# Designing a minibinder against a DUF2007 domain-containing protein

The target was a DUF2007 domain-containing protein from Gammaproteobacteria.

Target sequence: MKLVYTHESKILVDSVRLLLEENGISTTLRNEFSSSAVGELSPIDTWPEVWVDEHSYLRATKVIDAMNSQIEERAWRCSGCGEENEATFEICWNCLKERVE

Starting minibinder: GKEEEAELLAELQAKRKELHDLRKEFMQAYEDWYNKNKGKDDKKIERVARLFSFLLAFEMRKILRKIVRIKKRLKKVIAANQ

A model of the two together, with the target as the first chain:
Amino acid sequence: MKLVYTHESKILVDSVRLLLEENGISTTLRNEFSSSAVGELSPIDTWPEVWVDEHSYLRATKVIDAMNSQIEERAWRCSGCGEENEATFEICWNCLKERVE
Amino acid sequence: GKEEEAELLAELQAKRKELHDLRKEFMQAYEDWYNKNKGKDDKKIERVARLFSFLLAFEMRKILRKIVRIKKRLKKVIAANQ
């Protein structure tokens, strides 16, 4: 198995794992409990880690590279509640009104 | 019937709550990270902020797709109950 992603923020690491799984890449989390009490004689700020099989490594790195080089598409504002919505949202996240074009 | 309509409305409400809780959790996690890292490296802060935004949008879209399916099913059930 090979390491493909790590970050100090657990929510990012968990979300990257879900992104890889959505792309058909099986993952293993390591150090997922690293938010335990730190500051005793523990030597490590151990960040959670996403690992994949060697067979999947190249494909996984391409997904992560695409995430890091994301070209933002134009957001839209809901005509009903005024909230900003990402380009990929079919309905407003806040009021569920359909996108008006 | 009417039981299915009520179940779909409850499921819709549960997904709406899930969506708002997810956004709140991501915003809190970003705020916590930002407070530990502000004033250090502006380019890193920009990159990490974009990662939080991208991954939040990715997860919210998954829930929103489920909500769209529930809304479509609900329209059919409501029409059938009339």
């Amino acid at each position: 198995m090979k390491l493909v992603y790590t970050h100090e923020s657990k929510i990012l690491v968990d979300s990257v794992r879900l992104l890889l799984e959505e792309n058909g890449i099986s993952t293993t989390l390591r150090n997922e409990f690293s938010s335990s009490a730190v500051g005793e004689l523990s030597p490590i700020d151990t960040w959670p880690e996403v690992w994949v099989d060697e067979h999947s490594y190249l494909r996984a790195t391409k997904v992560i590279d695409a995430m890091n080089s994301q070209i933002e598409e134009r957001a839209w504002r809901c005509s009903g509640c005024g909230e900003e919505n990402e380009a990929t949202f079919e309905i407003c996240w806040n009021c569920l009104k359909e996108r008006v074009e | 019937g009417k039981e299915e309509e009520a179940e779909l409305l409850a499921e819709l409400q549960a997904k709406r709550k899930e969506l708002h809780d997810l956004r709140k959790e991501f915003m809190q996690a970003y705020e916590d990270w930002y407070n530990k890292n502000k004033g250090k490296d502006d380019k890193k802060i920009e990159r990490v902020a974009r990662l939080f935004s991208f991954l939040l949008a990715f997860e919210m879209r998954k829930i929103l797709r489920k909500i769209v399916r529930i809304k479509k099913r609900l329209k059919k059930v409501i029409a059938a109950n009339q």

All structures and effects on binding described here were computed, not measured.

## The middle of the binder's second helix

Step 1 combined F26M, V48A, L51G and F58T, which were predicted to impair binding severely and were dropped. No reliable pose emerged. The binder's Leu51 had rested against target Met67 and Asn68, and its Phe58 against target Leu18, Leu19 and Glu22. Shrinking both probably removed much nonpolar contact.

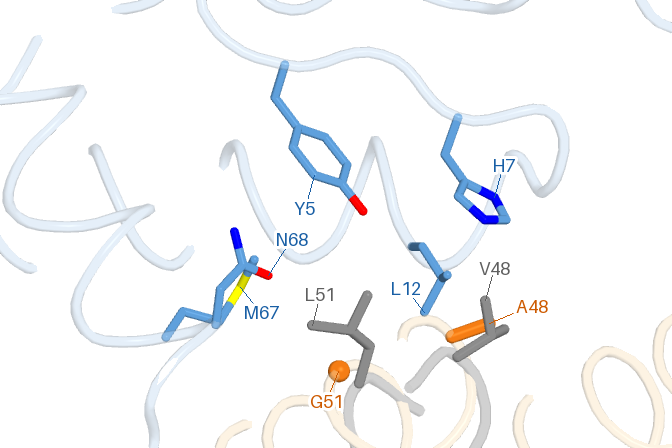
L51G and V48A, laid onto the earlier pose near target Leu12, Met67 and Asn68, with old side chains gray, new ones orange and target residues blue. In every panel, a dashed line is a polar contact in that particular model; the discussion ignores those that don't recur across predictions.

## The first helix and neighboring contacts

Step 2 introduced R16K, E25K, W33Y and V77A. These were expected to help, and the variant became the working design. Binder Tyr33 still lay against target His7 and Glu8 but lacked the tryptophan's hydrogen bond, while binder Lys36 gained a salt bridge to Glu8. That charge pairing may have outweighed looser contacts at binder positions 16 and 25, though no single replacement could be credited.

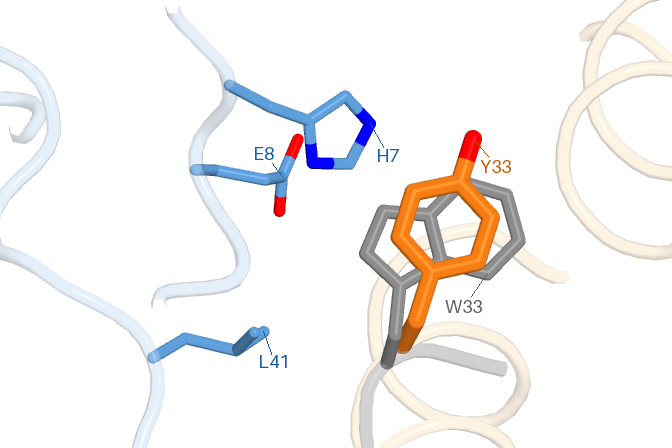
W33Y beside target His7, Glu8 and Leu41.

In step 3, Y30F, D32K and F58W gave what was expected to be a much weaker binder, and were discarded. Binder Trp58 kept the phenylalanine's partners, and Lys32 paired with target Glu40. However, binder Leu51 lost target Asn68, Leu55 lost target Val16, and Arg65 lost its salt bridge to target Glu22, suggesting a less snug second helix.

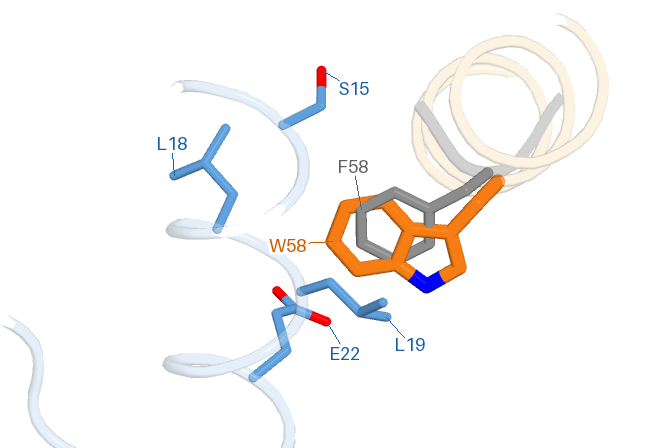
F58W beside target Leu18, Leu19 and Glu22.

Step 4 tried Y33H, K36S, L51M and E59H, a set expected to hurt badly and not kept. Binder Ser36 offered no salt bridge to target Glu8, and His33 only grazed that loop. The binder's hydrogen bond from position 59 to target Ser15 also vanished, while Met51 traded target Asn68 for Tyr5. The lost polar pairings were a plausible cause.

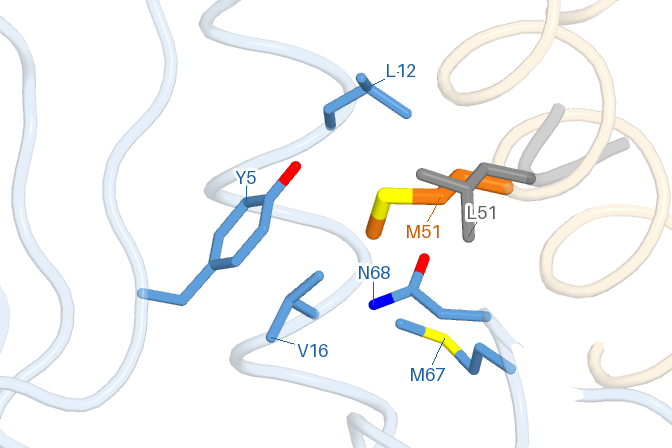
L51M among target Tyr5, Met67 and Asn68.

L12R, F26E and D32G, in step 5, were predicted to impair binding greatly, so the working design stood. Binder Phe26 had covered target Ile11; the glutamate instead hydrogen-bonded to target Ser9 and touched target Leu12. The pose shifted, pulling binder Ala29 off Ile11 and Tyr33 off target His7 and Glu8. New hydrogen bonds apparently could not repay that packing.

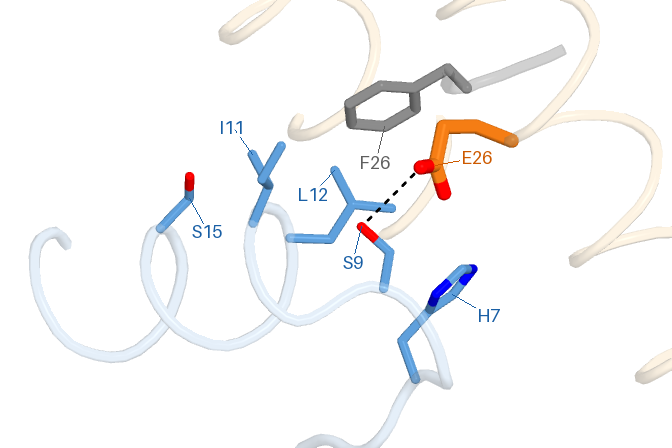
F26E near target Ser9, Ile11 and Leu12.

## The target's Trp93 loop and Ser15 helix

Step 6 made L19S, L64H and I67S, which were expected to hurt substantially and were set aside. The model could not place this variant dependably. Binder Leu19, Leu64 and Ile67 had together covered target Phe89, Ile91, Trp93 and Leu96, an oily surface that polar side chains would be expected to suit poorly.

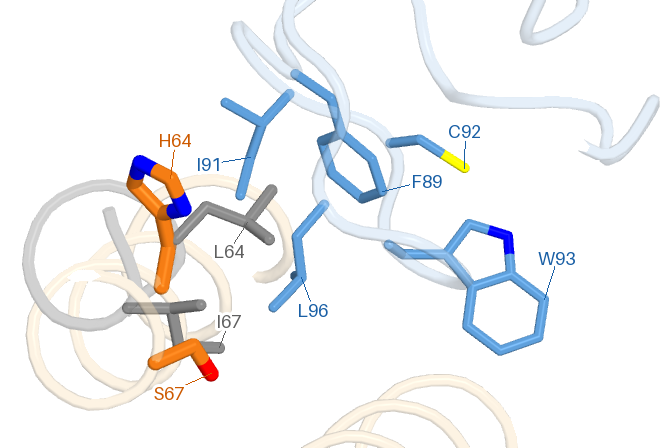
L64H and I67S near target Phe89, Ile91, Trp93 and Leu96.

With Y33K, V48L and L55Y, step 7 produced a predicted far weaker binder, also discarded. Its pose was uncertain. Binder Leu55 had nestled among target Leu12, Ser15, Val16 and Met67, where tyrosine may have been too large. Lysine also removed the binder's ring beside target His7.

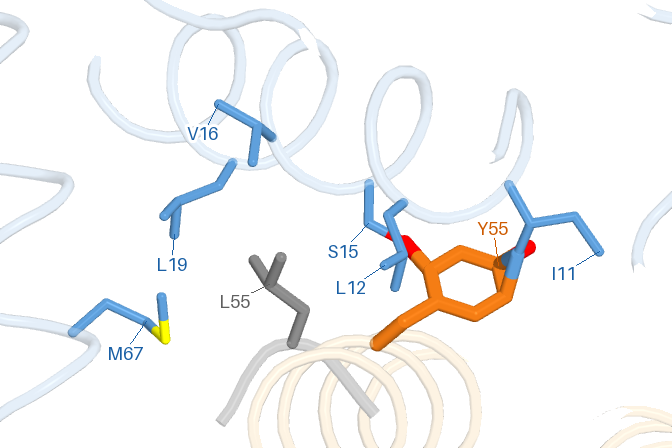
L55Y among target Leu12, Ser15, Val16 and Met67.

Step 8 brought together D32K, F54A and F58W. They were predicted to improve binding and were carried into the working design. Binder Trp58 reached target Met67 as well as Leu18, Leu19 and Glu22, while Ala54 kept Met67 and released target Gln70. Binder Leu51 gained target Tyr5, and His20 hydrogen-bonded to the backbone of target Trp93, although some contacts elsewhere were lost.

Step 3 had also contained D32K and F58W, so the difference lay in adding F54A, omitting Y30F, or both. One inference was that alanine made room for the tryptophan one helical turn away.

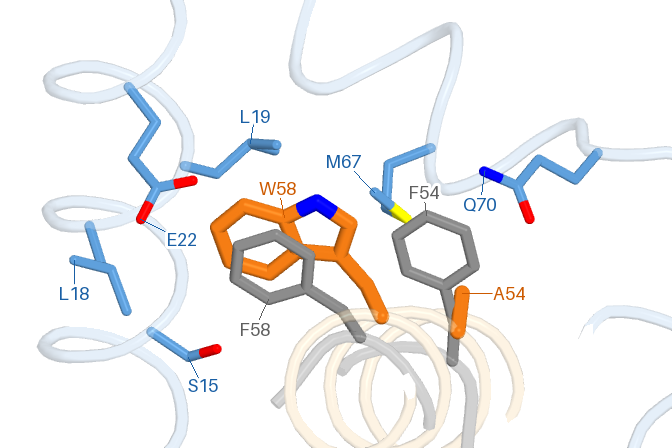
F58W and F54A near target Leu18, Leu19, Glu22, Met67 and Gln70.

## Around the target's Leu12 and Met67

Step 9 tested K36R, L51R and F52M; binding was predicted to be heavily impaired, and none was retained. No trustworthy complex was modelled. Binder Leu51 had sat among target Tyr5, Leu12, Met67 and Asn68, with binder Phe52 also on that leucine. Burying arginine's charge in this largely nonpolar site was probably costly.

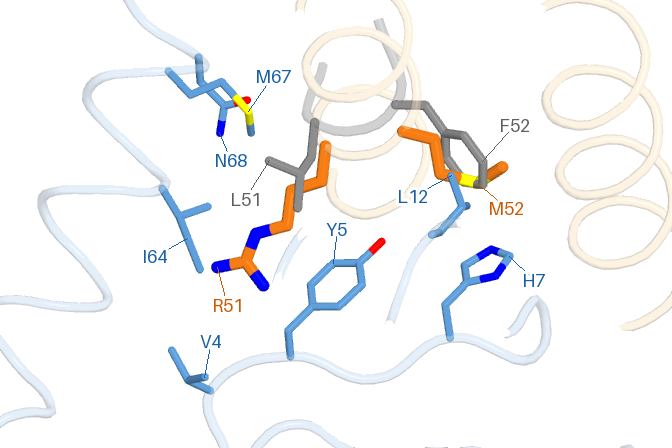
L51R and F52M near target Tyr5, Leu12, Met67 and Asn68.

The replacements of step 10, F26I, K32L and F52A, were expected to hurt considerably and were dropped. None of the new side chains held a steady contact, whereas the binder's phenylalanines had covered target Ile11 and Leu12. Binder Trp58 also lost target Leu18 and Met67, and Glu59 came near the like charge of target Glu22. The rings may have helped seat the whole binder.

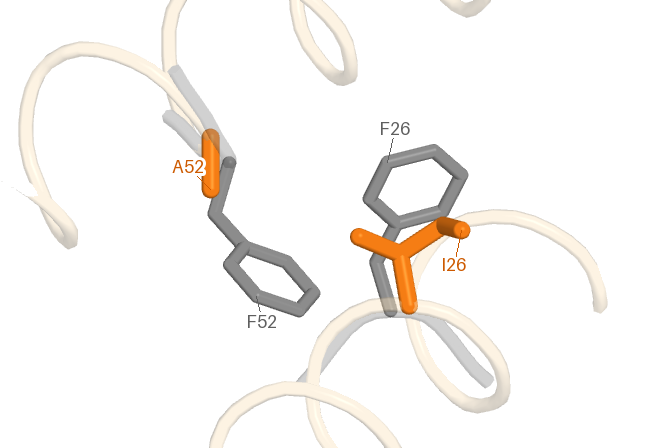
F52A and F26I, with the old binder laid onto the new pose and no target residue close enough to draw.

## The second helix, from the target's Asn68 to its Phe89

Step 11 combined R47M, F52Y, A54G and L64E into what was expected to be a much weaker binder, leaving the working design unchanged. Its placement was unreliable. Glutamate put a charge where binder Leu64 had met target Phe89, Ile91 and Trp93, and glycine may have loosened the helix.

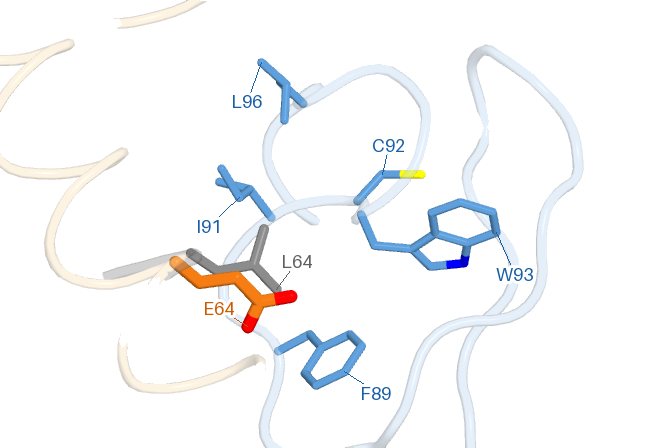
L64E, laid onto the earlier pose near target Phe89, Ile91 and Trp93.

In step 12, K25F, R47H, W58Y and K62V were predicted to impair binding sharply and were not adopted. Binder Tyr58 hydrogen-bonded to target Glu22 but lost target Leu18, and Val62 gave up the lysine's salt bridge to Glu22. Binder Phe25 reached target Val38 and His47 bonded to target Asn68, but these peripheral gains apparently fell short.

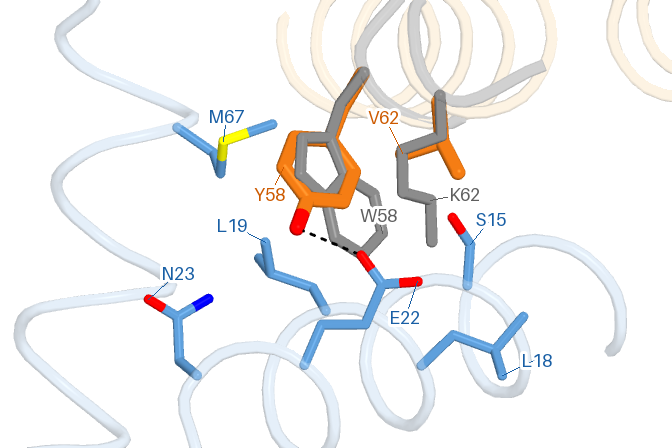
W58Y and K62V near target Leu18, Leu19, Glu22 and Met67.

A57F, W58L and V68I followed in step 13, were expected to hurt markedly, and were discarded. Binder Phe57 touched the same target Glu86 and Phe89 as alanine had, and Ile68 added target Glu90. Binder Leu58 lost target Leu18 and Glu22, and Glu59's hydrogen bond to target Ser15 disappeared. Leucine perhaps could not span the surface that a ring had covered.

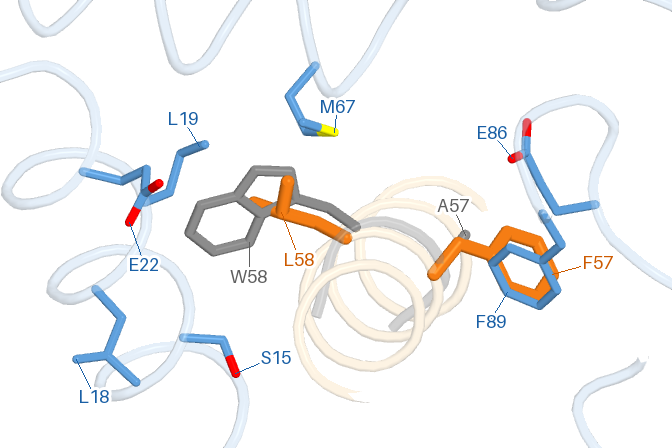
W58L and A57F near target Leu18, Leu19, Glu22, Glu86 and Phe89.

Step 14 made L55V, L64G and K75Y, giving a predicted far weaker binder that was not kept. No convincing pose was found. Valine shortened the binder side chain facing target Ser15, Leu19 and Met67, and glycine removed the one facing target Phe89, Ile91 and Trp93. Both probably left gaps.

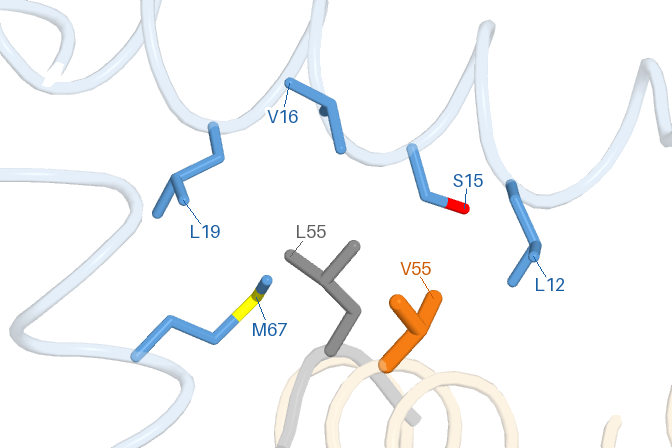
L55V near target Ser15, Leu19 and Met67.

For step 15, the replacements were E59S, L64P and K71P. They were predicted to impair binding severely and were dropped. The model gave no dependable arrangement. Prolines tend to break helices, and these displaced both the binder's Leu64 and its Lys71, which had hydrogen-bonded to the backbone of target Leu96. Serine may also have been too short to reach target Ser15.

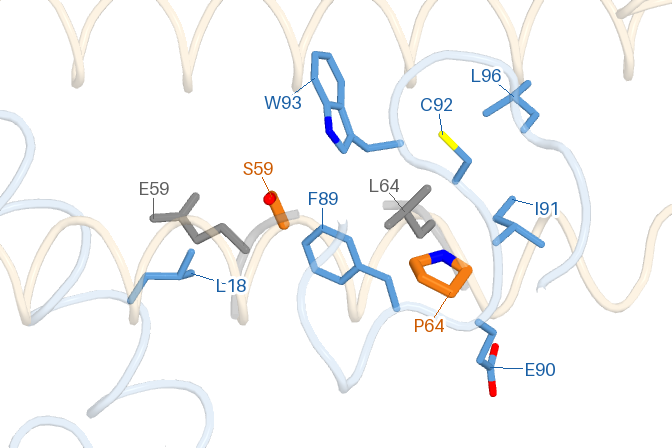
L64P and E59S, laid onto the earlier pose near target Leu18, Phe89, Ile91 and Trp93.

Step 16 tried N37A, L51Q, A57V and L64Y, which were expected to hurt greatly; the working design stayed. The pose was again unresolved. Glutamine brought a polar amide toward target Leu12 and Met67, while tyrosine may have crowded the target's Trp93 loop.

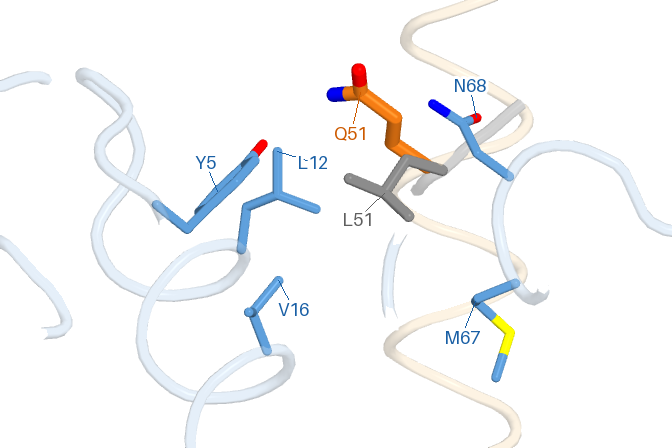
L51Q, laid onto the earlier pose among target Tyr5, Leu12, Met67 and Asn68.

L12Y, K32A and L51A made up step 17, whose variant was expected to be a much weaker binder and was set aside. It could not be placed with confidence. Binder Leu12 and Lys32 had only brushed the target, so the likeliest cause was trimming Leu51 away from target Tyr5, Leu12, Met67 and Asn68.

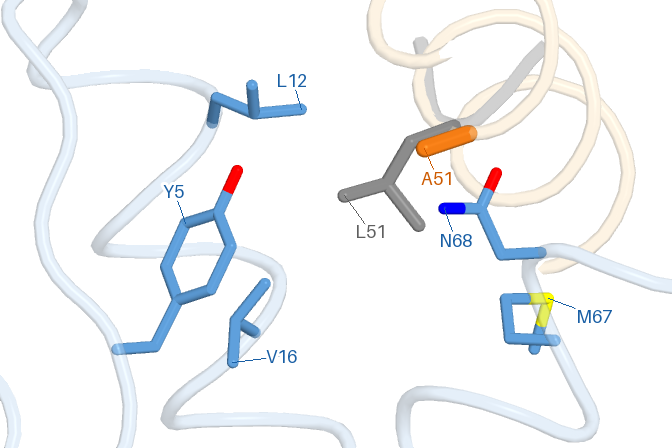
L51A, laid onto the earlier pose among target Tyr5, Leu12, Met67 and Asn68.

## The whole interface

The best design came from step 8 and carried R16K, E25K, D32K, W33Y, F54A, F58W and V77A. It was predicted to be a far stronger binder than the start, with a confidently modelled interface.

Final sequence: GKEEEAELLAELQAKKKELHDLRKKFMQAYEKYYNKNKGKDDKKIERVARLFSALLAWEMRKILRKIVRIKKRLKKAIAANQ

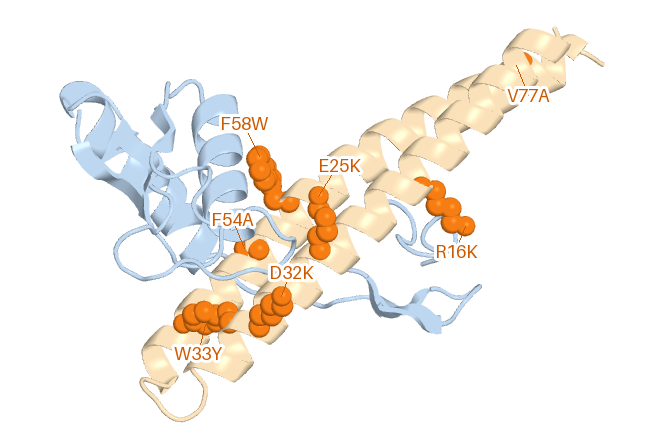
The final complex, with the target pale blue, the binder pale orange and side chains that differ from the start as orange spheres.

## What this target wants from a binder

Because replacements always came in groups, these preferences are inferences. The predictions favored nonpolar coverage of two target surfaces. Along the target's Ser15 helix and around its Met67, that meant binder leucines at 51 and 55, phenylalanines at 26 and 52, and an aromatic ring at 58, best as tryptophan alongside Ala54. On target Phe89, Ile91, Trp93 and Leu96, it meant binder Leu64, supported by Leu19, Met60, Ile67 and Val68.

Around these patches, the predictions favored binder Tyr33 and Lys36 at target Glu8, Lys62 at target Glu22, and Glu59 at target Ser15. Binder His20, Arg61 and Lys71 supplied hydrogen bonds to the target's backbone.

They disfavored charged, polar or differently sized substitutes for the binder's central leucines, loss of its interface rings, and glycine or proline in its second helix. Extra contacts at the rim did not rescue designs whose central packing had loosened.